Mutating an antibody Fv against an anti-sigma factor antagonist

The target was the anti-sigma factor antagonist from Thermoleophilia.

Target sequence: MALNVSSERRGDVLVLALTGELDIYTVPSFRETVDRLAKDEPGIMLDLEAVSLIDSSGLGALVSLANQVGERDGQLGLLCPQQSLRRVFEITGLRRAFTFGTTFDELTAAMDRTREGTSNPA

Starting heavy-chain and light-chain variable domains, each numbered sequentially: VH: EVKLVESGEGLVKPGGSLKLSCAASGFTFSSYDMSWVRQTPEKRLDWVAYIDDDGSETYYADTVKGRFTISRDNARNTLYLQMSSLKSEDTAMYYCTRFTTDRKFIGIDVWGTGTTVTVSS VL: DIVMTQSQKFMSTSVGDRVSVTCKASQNIAIFLAWYQQKSGQSPKVVIYSGSNRASGVPDRFTGSGSGTDFTLTISNVQSEDLAEYFCHQFNTLPRTFGGGTKLEIK

This is the structural model for those sequences.
């Protein structure tokens, strides 16, 4: 049960690529790492392609992170190409709580629409 | 003003059928996941069924699976519950409910006024 | 199924007091619990969303706390209009389930 986090800047967005499991055992180190790497970032993208499991505690950590980022007027996007992992969000009713994309370009476009904060968000 | 108003209340015999409707107004209905929740005469709240915003995903409590069908008509802002093979334990007040779309405020944020279904011989 | 237990079925209190309504989940549900108030003859209404966020129009004397399996709704400076039944509700896992309710009486 391990989680590795690597970072890469792509344009105005910090990409955090996760590998392994996001669960009750890895959430504390996930929070610490995100706090260290992305504390003041206006745009964060979590790349979940290599994530094999997200449990209830993992989902809770993602909600908490989205709220923290939103409080500083930032954006959080989830790059989630795996259908099996997206189903975890659908089952819990959290699909609409996050901005998703299956490719980097799709997610970037979705984050741009949300970030505009316009009178007509889709 | 956000409103959910159920209709279709009735007294039916065991094995009978009934269709409930829920009229939604004051919000963009097609943007929200919806559910039916019932309250038994003993005041117990039971989740019944769930449908996502475009109607492509549905989920049912085991006690109603195969007997009830949740559906929606987004053009008419209406949620439905088709009930068949009704049993006495289905007797309850049925609520139409809206689930939030906000990451800070997750849960059921709007309940309808309720409609009564009574199943008795 | 996740069983939500509200061990106190009835609670009696006085105006101005502090009361705590508890809810225990049979397994970890993280933050995915909300609290509902139902007054006699009315539909339930949300008081506390998941993550302990207070619903719009709910007095700040209502606070939610806890995560994982143990959750508490605290009402400080209780008022006569707080006479109601209170339900917890989890939506972490299907089927979504409710607690049995706690009826608050004001003496």
């Amino acid at each position: 049960m391990a989680l590795n986090v690597s970072s890469e800047r792509r344009g105005d967005v910090l990409v955090l690529a996760l590998t392994g499991e996001l669960d009750i055992y890895t959430v504390p180190s996930f929070r610490e790492t995100v706090d260290r790497l992305a504390k003041d970032e206006p745009g964060i993208m979590l790349d979940l392609e290599a994530v094999s499991l997200i449990d209830s505690s993992g989902l809770g950590a993602l909600v908490s992170l989205a709220n923290q980022v939103g409080e500083r007027d930032g954006q959080l996007g989830l790059l989630c190409p795996q259908q099996s992992l997206r189903r975890v969000f659908e089952i819990t009713g959290l699909r609409r709580a996050f901005t998703f994309g299956t490719t980097f370009d799709e997610l970037t476009a979705a984050m741009d629409r949300t970030r505009e904060g316009t009178s007509n968000p889709a | 003003e956000v409103k959910l108003v159920e209709s279709g209340e009735g007294l039916v015999k065991p094995g009978g059928s009934l269709k409930l409707s829920c009229a939604a107004s004051g919000f963009t209905f097609s943007s929200y996941d919806m559910s039916w929740v019932r309250q038994t005469p003993e005041k117990r709240l039971d989740w019944v069924a769930y449908i996502d915003d475009d109607g492509s995903e549905t989920y049912y409590a085991d006690t109603v699976k195969g007997r009830f069908t949740i559906s929606r008509d987004n053009a008419r802002n209406t949620l439905y519950l088709q009930m068949s093979s009704l049993k006495s334990e289905d007797t309850a007040m049925y609520y139409c409910t809206r689930f939030t779309t906000d990451r800070k405020f997750i849960g059921i944020d709007v309940w309808g006024t309720g409609t009564t279904v009574t199943v008795s011989s | 199924d996740i069983v939500m237990t509200q061990s106190q079925k009835f609670m009696s209190t006085s105006v101005g007091d502090r009361v705590s309504v508890t809810c225990k989940a049979s397994q970890n549900i993280a933050i995915f619990l909300a609290w509902y108030q139902q007054k006699s003859g009315q539909s339930p209404k949300v008081v506390i969303y998941s993550g302990s966020n207070r619903a719009s129009g709910v007095p700040d004397r209502f606070t939610g706390s806890g995560s994982g399996t143990d959750f508490t709704l605290t009402i400080s400076n209780v008022q006569s209009e707080d006479l109601a039944e209170y339900f917890c509700h989890q939506f972490n896992t299907l089927p979504r389930t409710f607690g049995g309710g706690t009826k608050l009486e004001i003496k």

All structures and binding changes described here were predicted by computation, and none was measured.

The first candidate put leucine in place of heavy-chain Arg103, in CDR-H3, and the verdict was a large gain in predicted binding over the starting design. The arginine had hydrogen-bonded to the backbone of target Ala66 and rested against target Ala66 and Ala97. Leucine kept the Ala97 contact and traded Ala66 for target Val63 and Phe98. These nonpolar helix residues probably suited a compact hydrocarbon better than a long, charged side chain, even at the cost of a hydrogen bond. Elsewhere, heavy-chain Asp52 gained a salt bridge to target Arg95, and heavy-chain Asp33 came near the like charge of target Glu90 as heavy-chain Glu57 left it. This candidate became the reference, the best design so far and the basis for the next mutation.

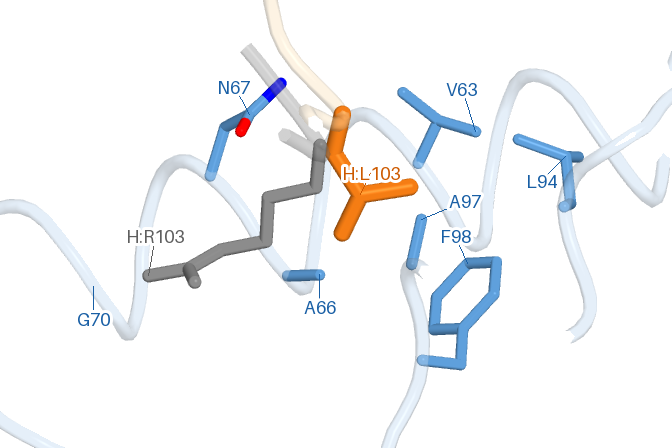
Leucine (orange) in place of heavy-chain Arg103 (gray), with target residues including Val63, Ala66, Ala97 and Phe98 in blue. Dashes in these pictures mark polar contacts in a single prediction; the text goes by what most predictions agree on, which may be fewer bonds.

Once asparagine stood in place of heavy-chain Asp52 and serine in place of light-chain Ala30, the modelled interaction was strengthened. In CDR-H2, Asp52 had paired with target Arg95 but also sat near the negative charge of target Glu90. Neutral asparagine gave up both the attraction and the repulsion, and only grazed Glu90. In CDR-L1, serine kept alanine's contact with target Ser56 and added a hydrogen bond to its backbone. Heavy-chain Tyr59 also settled against target Ile91. Relief of repulsion and the new hydrogen bond were both plausible causes, but their effects could not be separated. Both mutations entered the reference.

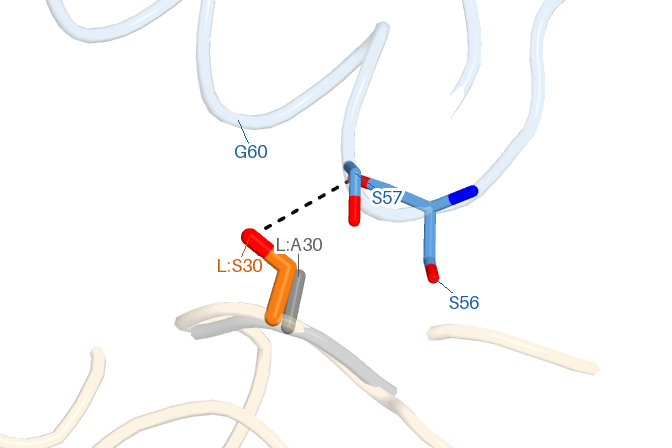
Serine in place of light-chain Ala30, with target Ser56, Ser57 and Gly60.

The candidate with threonine in place of heavy-chain Ile106 and arginine in place of light-chain Asn28 showed poorer predicted binding. Ile106, in CDR-H3, had lain against target Val63 and Leu94, whereas the smaller, more polar threonine only brushed target Thr92 and Leu94. In CDR-L1, arginine reached target Ile24 but lacked asparagine's hydrogen bonds to target Ser56 and Ser57. Heavy-chain Lys104 gained contact with target Asn67, while heavy-chain Tyr59 lost target Ile91 and light-chain Phe32 lost target Gly60. Thinner hydrophobic packing, missing hydrogen bonds or both could have been responsible. Neither mutation was kept.

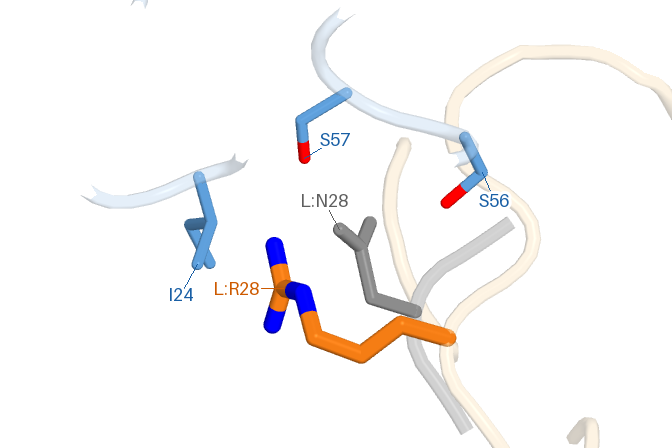
Arginine in place of light-chain Asn28, with target Ile24, Ser56 and Ser57.

With aspartate in place of light-chain Arg96, in CDR-L3, modelled binding moved sharply downward from the reference. The arginine had hydrogen-bonded to the backbone of target Ile91. The mutant complex could not be placed reliably, so there were no new contacts to read. Aspartate normally cannot donate a side-chain hydrogen bond, and its negative charge may have been unwelcome beside the target's backbone oxygens. The reference retained arginine.

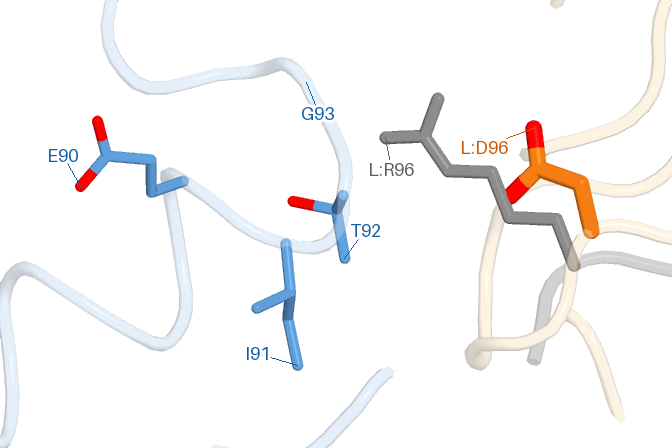
Aspartate in place of light-chain Arg96, with target Glu90, Ile91, Thr92 and Gly93.

Serine in place of heavy-chain Thr101, together with serine in place of light-chain Asn92, was predicted to make the antibody bind better. In CDR-H3, Thr101 had only skimmed target Arg96 and Ala97, and serine sat more closely against both. In CDR-L3, Asn92 had made faint contact with target Ser56, Ile91 and Thr92; serine remained just as marginal and no longer reached Ile91. Smaller side chains may have eased the fit, though this candidate alone could not show which mattered. Both were carried forward.

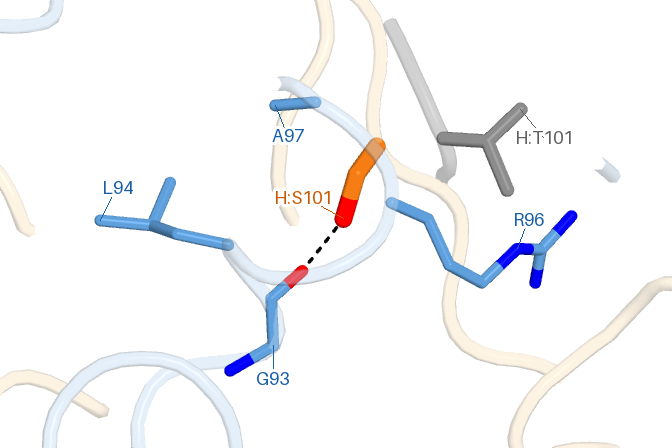
Serine in place of heavy-chain Thr101, with target Gly93, Leu94, Arg96 and Ala97.

Threonine was then put back in place of heavy-chain Ser101, and the predicted verdict was neutral. It kept serine's packing against target Arg96 but not against target Ala97. Because the reversal made little difference, the preceding gain probably owed more to light-chain Ser92, although that residue's faint contacts did not explain why. Undoing half of a pair can reveal what inspecting contacts cannot. The reference kept both serines.

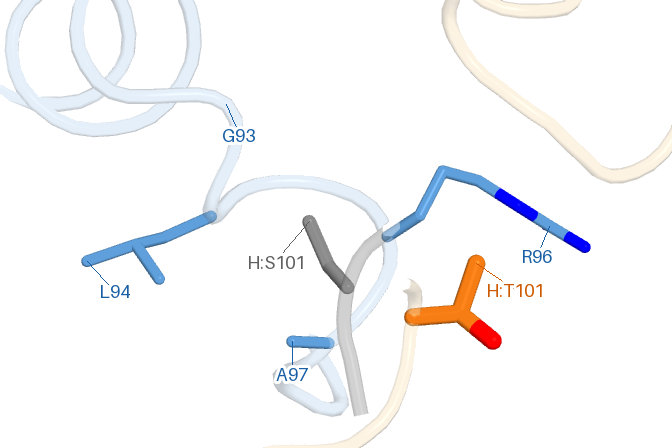
Threonine in place of heavy-chain Ser101, with target Gly93, Leu94, Arg96 and Ala97.

Once tyrosine was in place of heavy-chain Asp33, in CDR-H1, the computed interaction grew stronger. Aspartate had held a negative charge close to target Glu90. Tyrosine hydrogen-bonded to target Glu90 and Arg95 and lay against target Glu90, Gly93 and Arg96. New hydrogen bonds to the target backbone also appeared, from heavy-chain Tyr50 to Gly93 and from light-chain Arg96 to Thr92. The gain likely came from exchanging a repelled charge for a broad ring whose hydroxyl can both donate and accept hydrogen bonds. Tyr33 joined the reference.

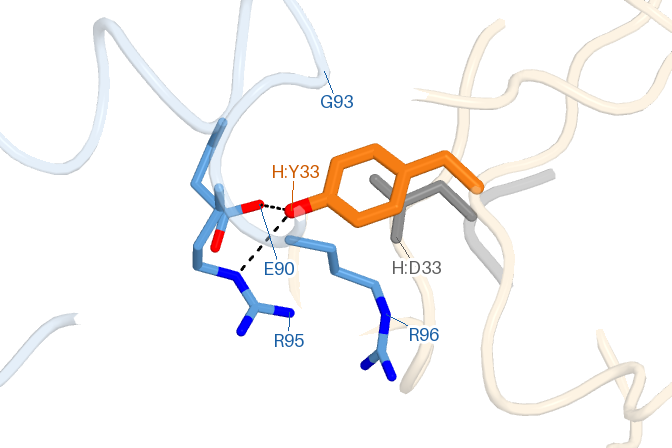
Tyrosine in place of heavy-chain Asp33, with target Glu90, Gly93, Arg95 and Arg96.

The candidate carrying aspartate in place of heavy-chain Ser31, also in CDR-H1, showed essentially unchanged predicted binding. It preserved the backbone hydrogen bond to target Arg96 and added packing and a salt bridge with that residue. Charged groups must shed water to pair, and that cost may have cancelled the attraction. The mutation was not adopted.

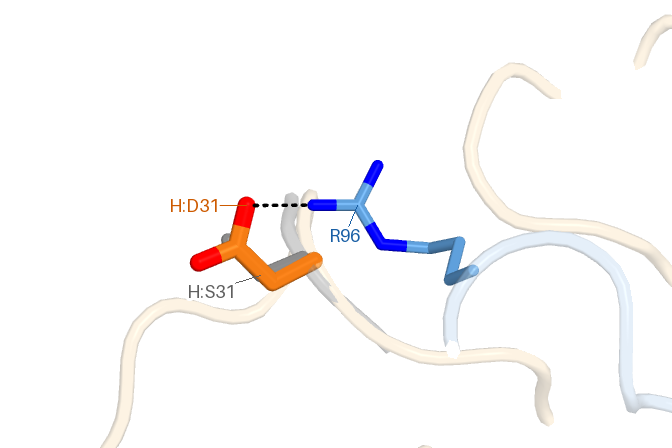
Aspartate in place of heavy-chain Ser31, with target Arg96.

With serine in place of light-chain Thr93, binding in the model moved neither up nor down. Neither side chain at this CDR-L3 position made lasting contact with the target, so removing a methyl group presumably cost little. The reference stayed as it was.

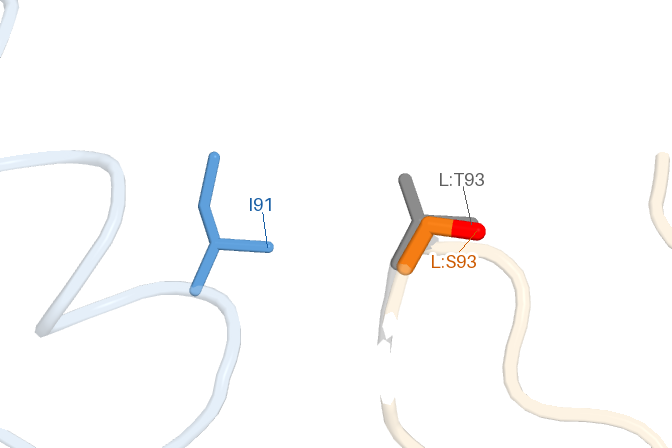
Serine in place of light-chain Thr93, with target Ile91.

Isoleucine in place of light-chain Leu94, the next residue in CDR-L3, was predicted to make the antibody bind no differently. Both side chains leaned on target Ile91, which apparently accepted either branching pattern in a hydrocarbon of this size. Leucine remained in the reference.

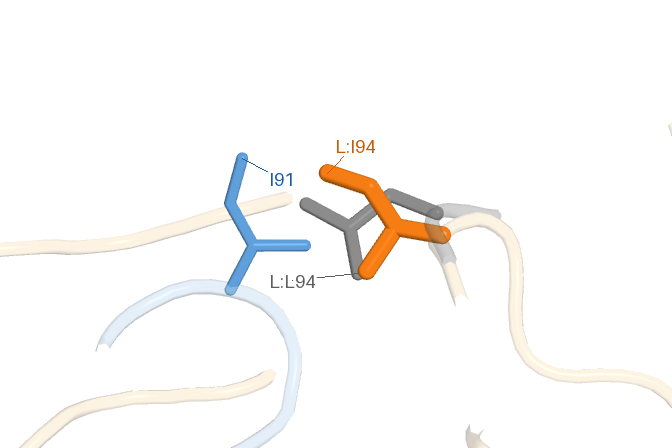
Isoleucine in place of light-chain Leu94, with target Ile91.

Another candidate combined aspartate in place of heavy-chain Ser31 with isoleucine in place of light-chain Leu94, and the computed verdict was neutral. Aspartate again added packing and a salt bridge to target Arg96, while isoleucine maintained the contact with target Ile91. The mutations showed no sign of cooperating, and the pair was set aside.

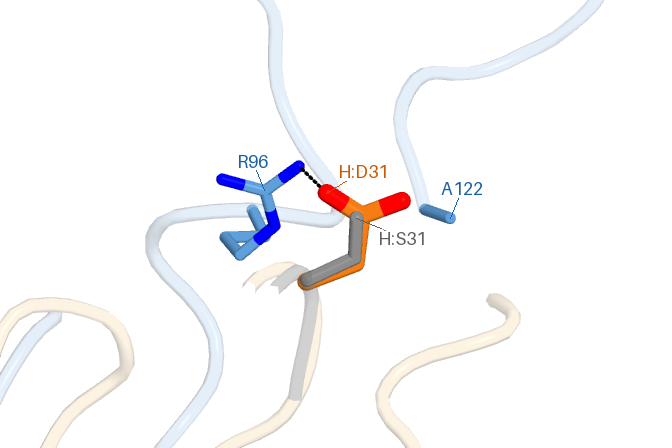
Aspartate in place of heavy-chain Ser31, with target Arg96 and Ala122.

Once glycine was in place of heavy-chain Asp53 and tyrosine in place of light-chain Leu94, the predicted interaction was undermined. Asp53, in CDR-H2, had formed salt bridges with target Arg95 and Arg96 and rested against the latter. Glycine, lacking a side chain, held no stable contact. The tyrosine scarcely met target Ile91, where leucine had packed. Hydrogen bonds from heavy-chain Ser31 to target Arg96 and from heavy-chain Tyr33 to target Arg95 also disappeared. Disruption around the target's arginines was a plausible cause, but a poor fit of the bulky tyrosine could also have been responsible. Both mutations were discarded.

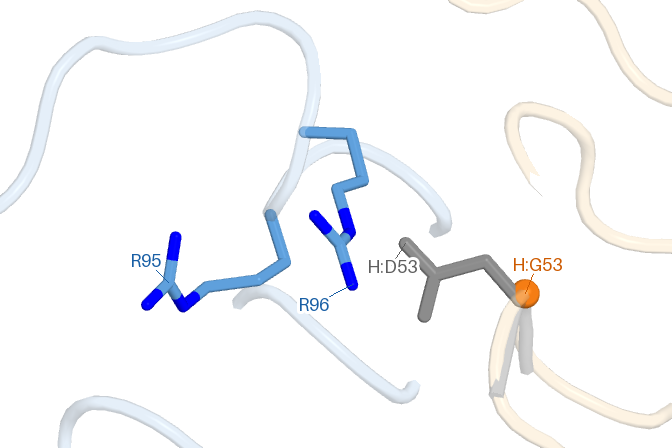
Glycine in place of heavy-chain Asp53, with target Arg95 and Arg96.

The candidate with leucine in place of heavy-chain Thr100 and histidine in place of light-chain Arg96 showed about the same modelled binding as the reference. Heavy-chain position 100, in CDR-H3, had no persistent target contact either way. Histidine kept the hydrogen bond to the backbone of target Ile91 but lost the one to target Thr92. Heavy-chain Tyr50 gained a hydrogen bond to the backbone of target Glu90 and contact with target Ile91, and heavy-chain Tyr59 reached target Arg87. Meanwhile, heavy-chain Ile106 and light-chain Phe32 lost their packing against target Val63. Set beside the aspartate result, this suggested that light-chain position 96 needed a hydrogen-bond donor more than arginine itself, though the accompanying mutation left some doubt. The reference was unchanged.

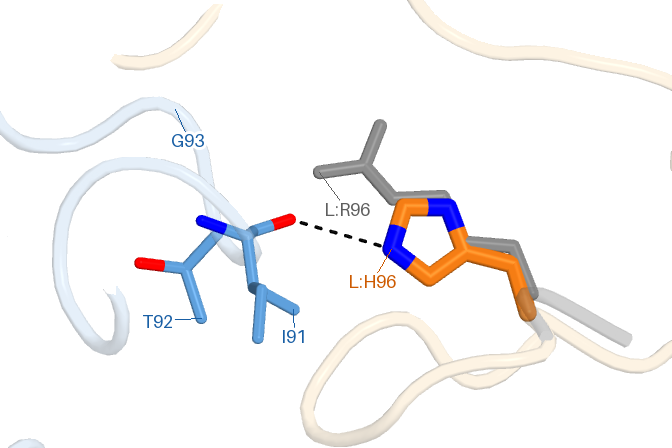
Histidine in place of light-chain Arg96, with target Ile91, Thr92 and Gly93.

With lysine in place of heavy-chain Phe105, computed binding neither rose nor fell appreciably. Neither residue engaged the target consistently, which probably explained why so large a chemical change was tolerated within CDR-H3. Phenylalanine was retained.

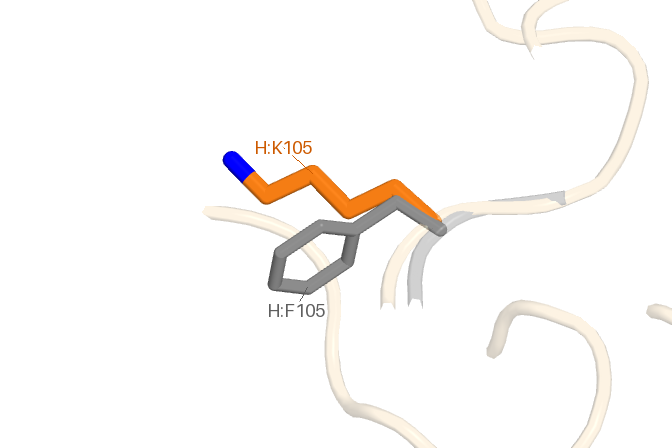
Lysine in place of heavy-chain Phe105, with no target residue near enough to be drawn.

The best design overall was the reference established when heavy-chain Tyr33 was introduced. It differed from the start by heavy-chain Tyr33, Asn52, Ser101 and Leu103 and light-chain Ser30 and Ser92. Its interface was modelled with confidence, and its predicted binding was far better than that of the starting design.

Final sequences: VH: EVKLVESGEGLVKPGGSLKLSCAASGFTFSSYYMSWVRQTPEKRLDWVAYINDDGSETYYADTVKGRFTISRDNARNTLYLQMSSLKSEDTAMYYCTRFTSDLKFIGIDVWGTGTTVTVSS VL: DIVMTQSQKFMSTSVGDRVSVTCKASQNISIFLAWYQQKSGQSPKVVIYSGSNRASGVPDRFTGSGSGTDFTLTISNVQSEDLAEYFCHQFSTLPRTFGGGTKLEIK

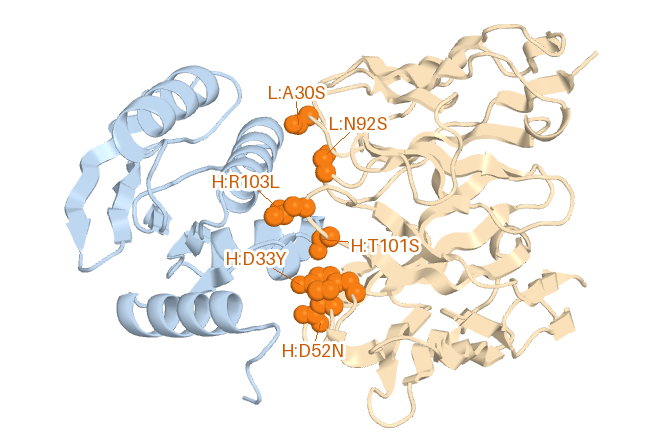
The whole final complex, with the target in pale blue, the antibody in pale orange and the side chains that differ from the start as orange spheres.

Taken together, the predictions favored nonpolar cover for target Val63, Leu94, Ala97 and Phe98, supplied by heavy-chain Leu103 and Ile106 and light-chain Ile31 and Phe32. Near target Glu90, they favored neutral hydrogen-bonding residues, most clearly heavy-chain Tyr33 and possibly heavy-chain Asn52, while acidic heavy-chain Asp53 faced target Arg95 and Arg96. Around target Ile91, they supported leucine or isoleucine at light-chain position 94 and a hydrogen-bond donor at light-chain position 96. Small polar residues at light-chain positions 28, 30 and 92 appeared to suit the region around target Ser56 and Ser57.

The predictions argued against arginine at heavy-chain position 103 and against aspartate at heavy-chain position 33 or light-chain position 96. With less certainty, because those mutations came in pairs, they also discouraged shrinking heavy-chain Asp53 or Ile106 and enlarging light-chain Asn28 or Leu94. An extra salt bridge from heavy-chain position 31, or a change to a loop residue that did not engage the target, offered no predicted benefit.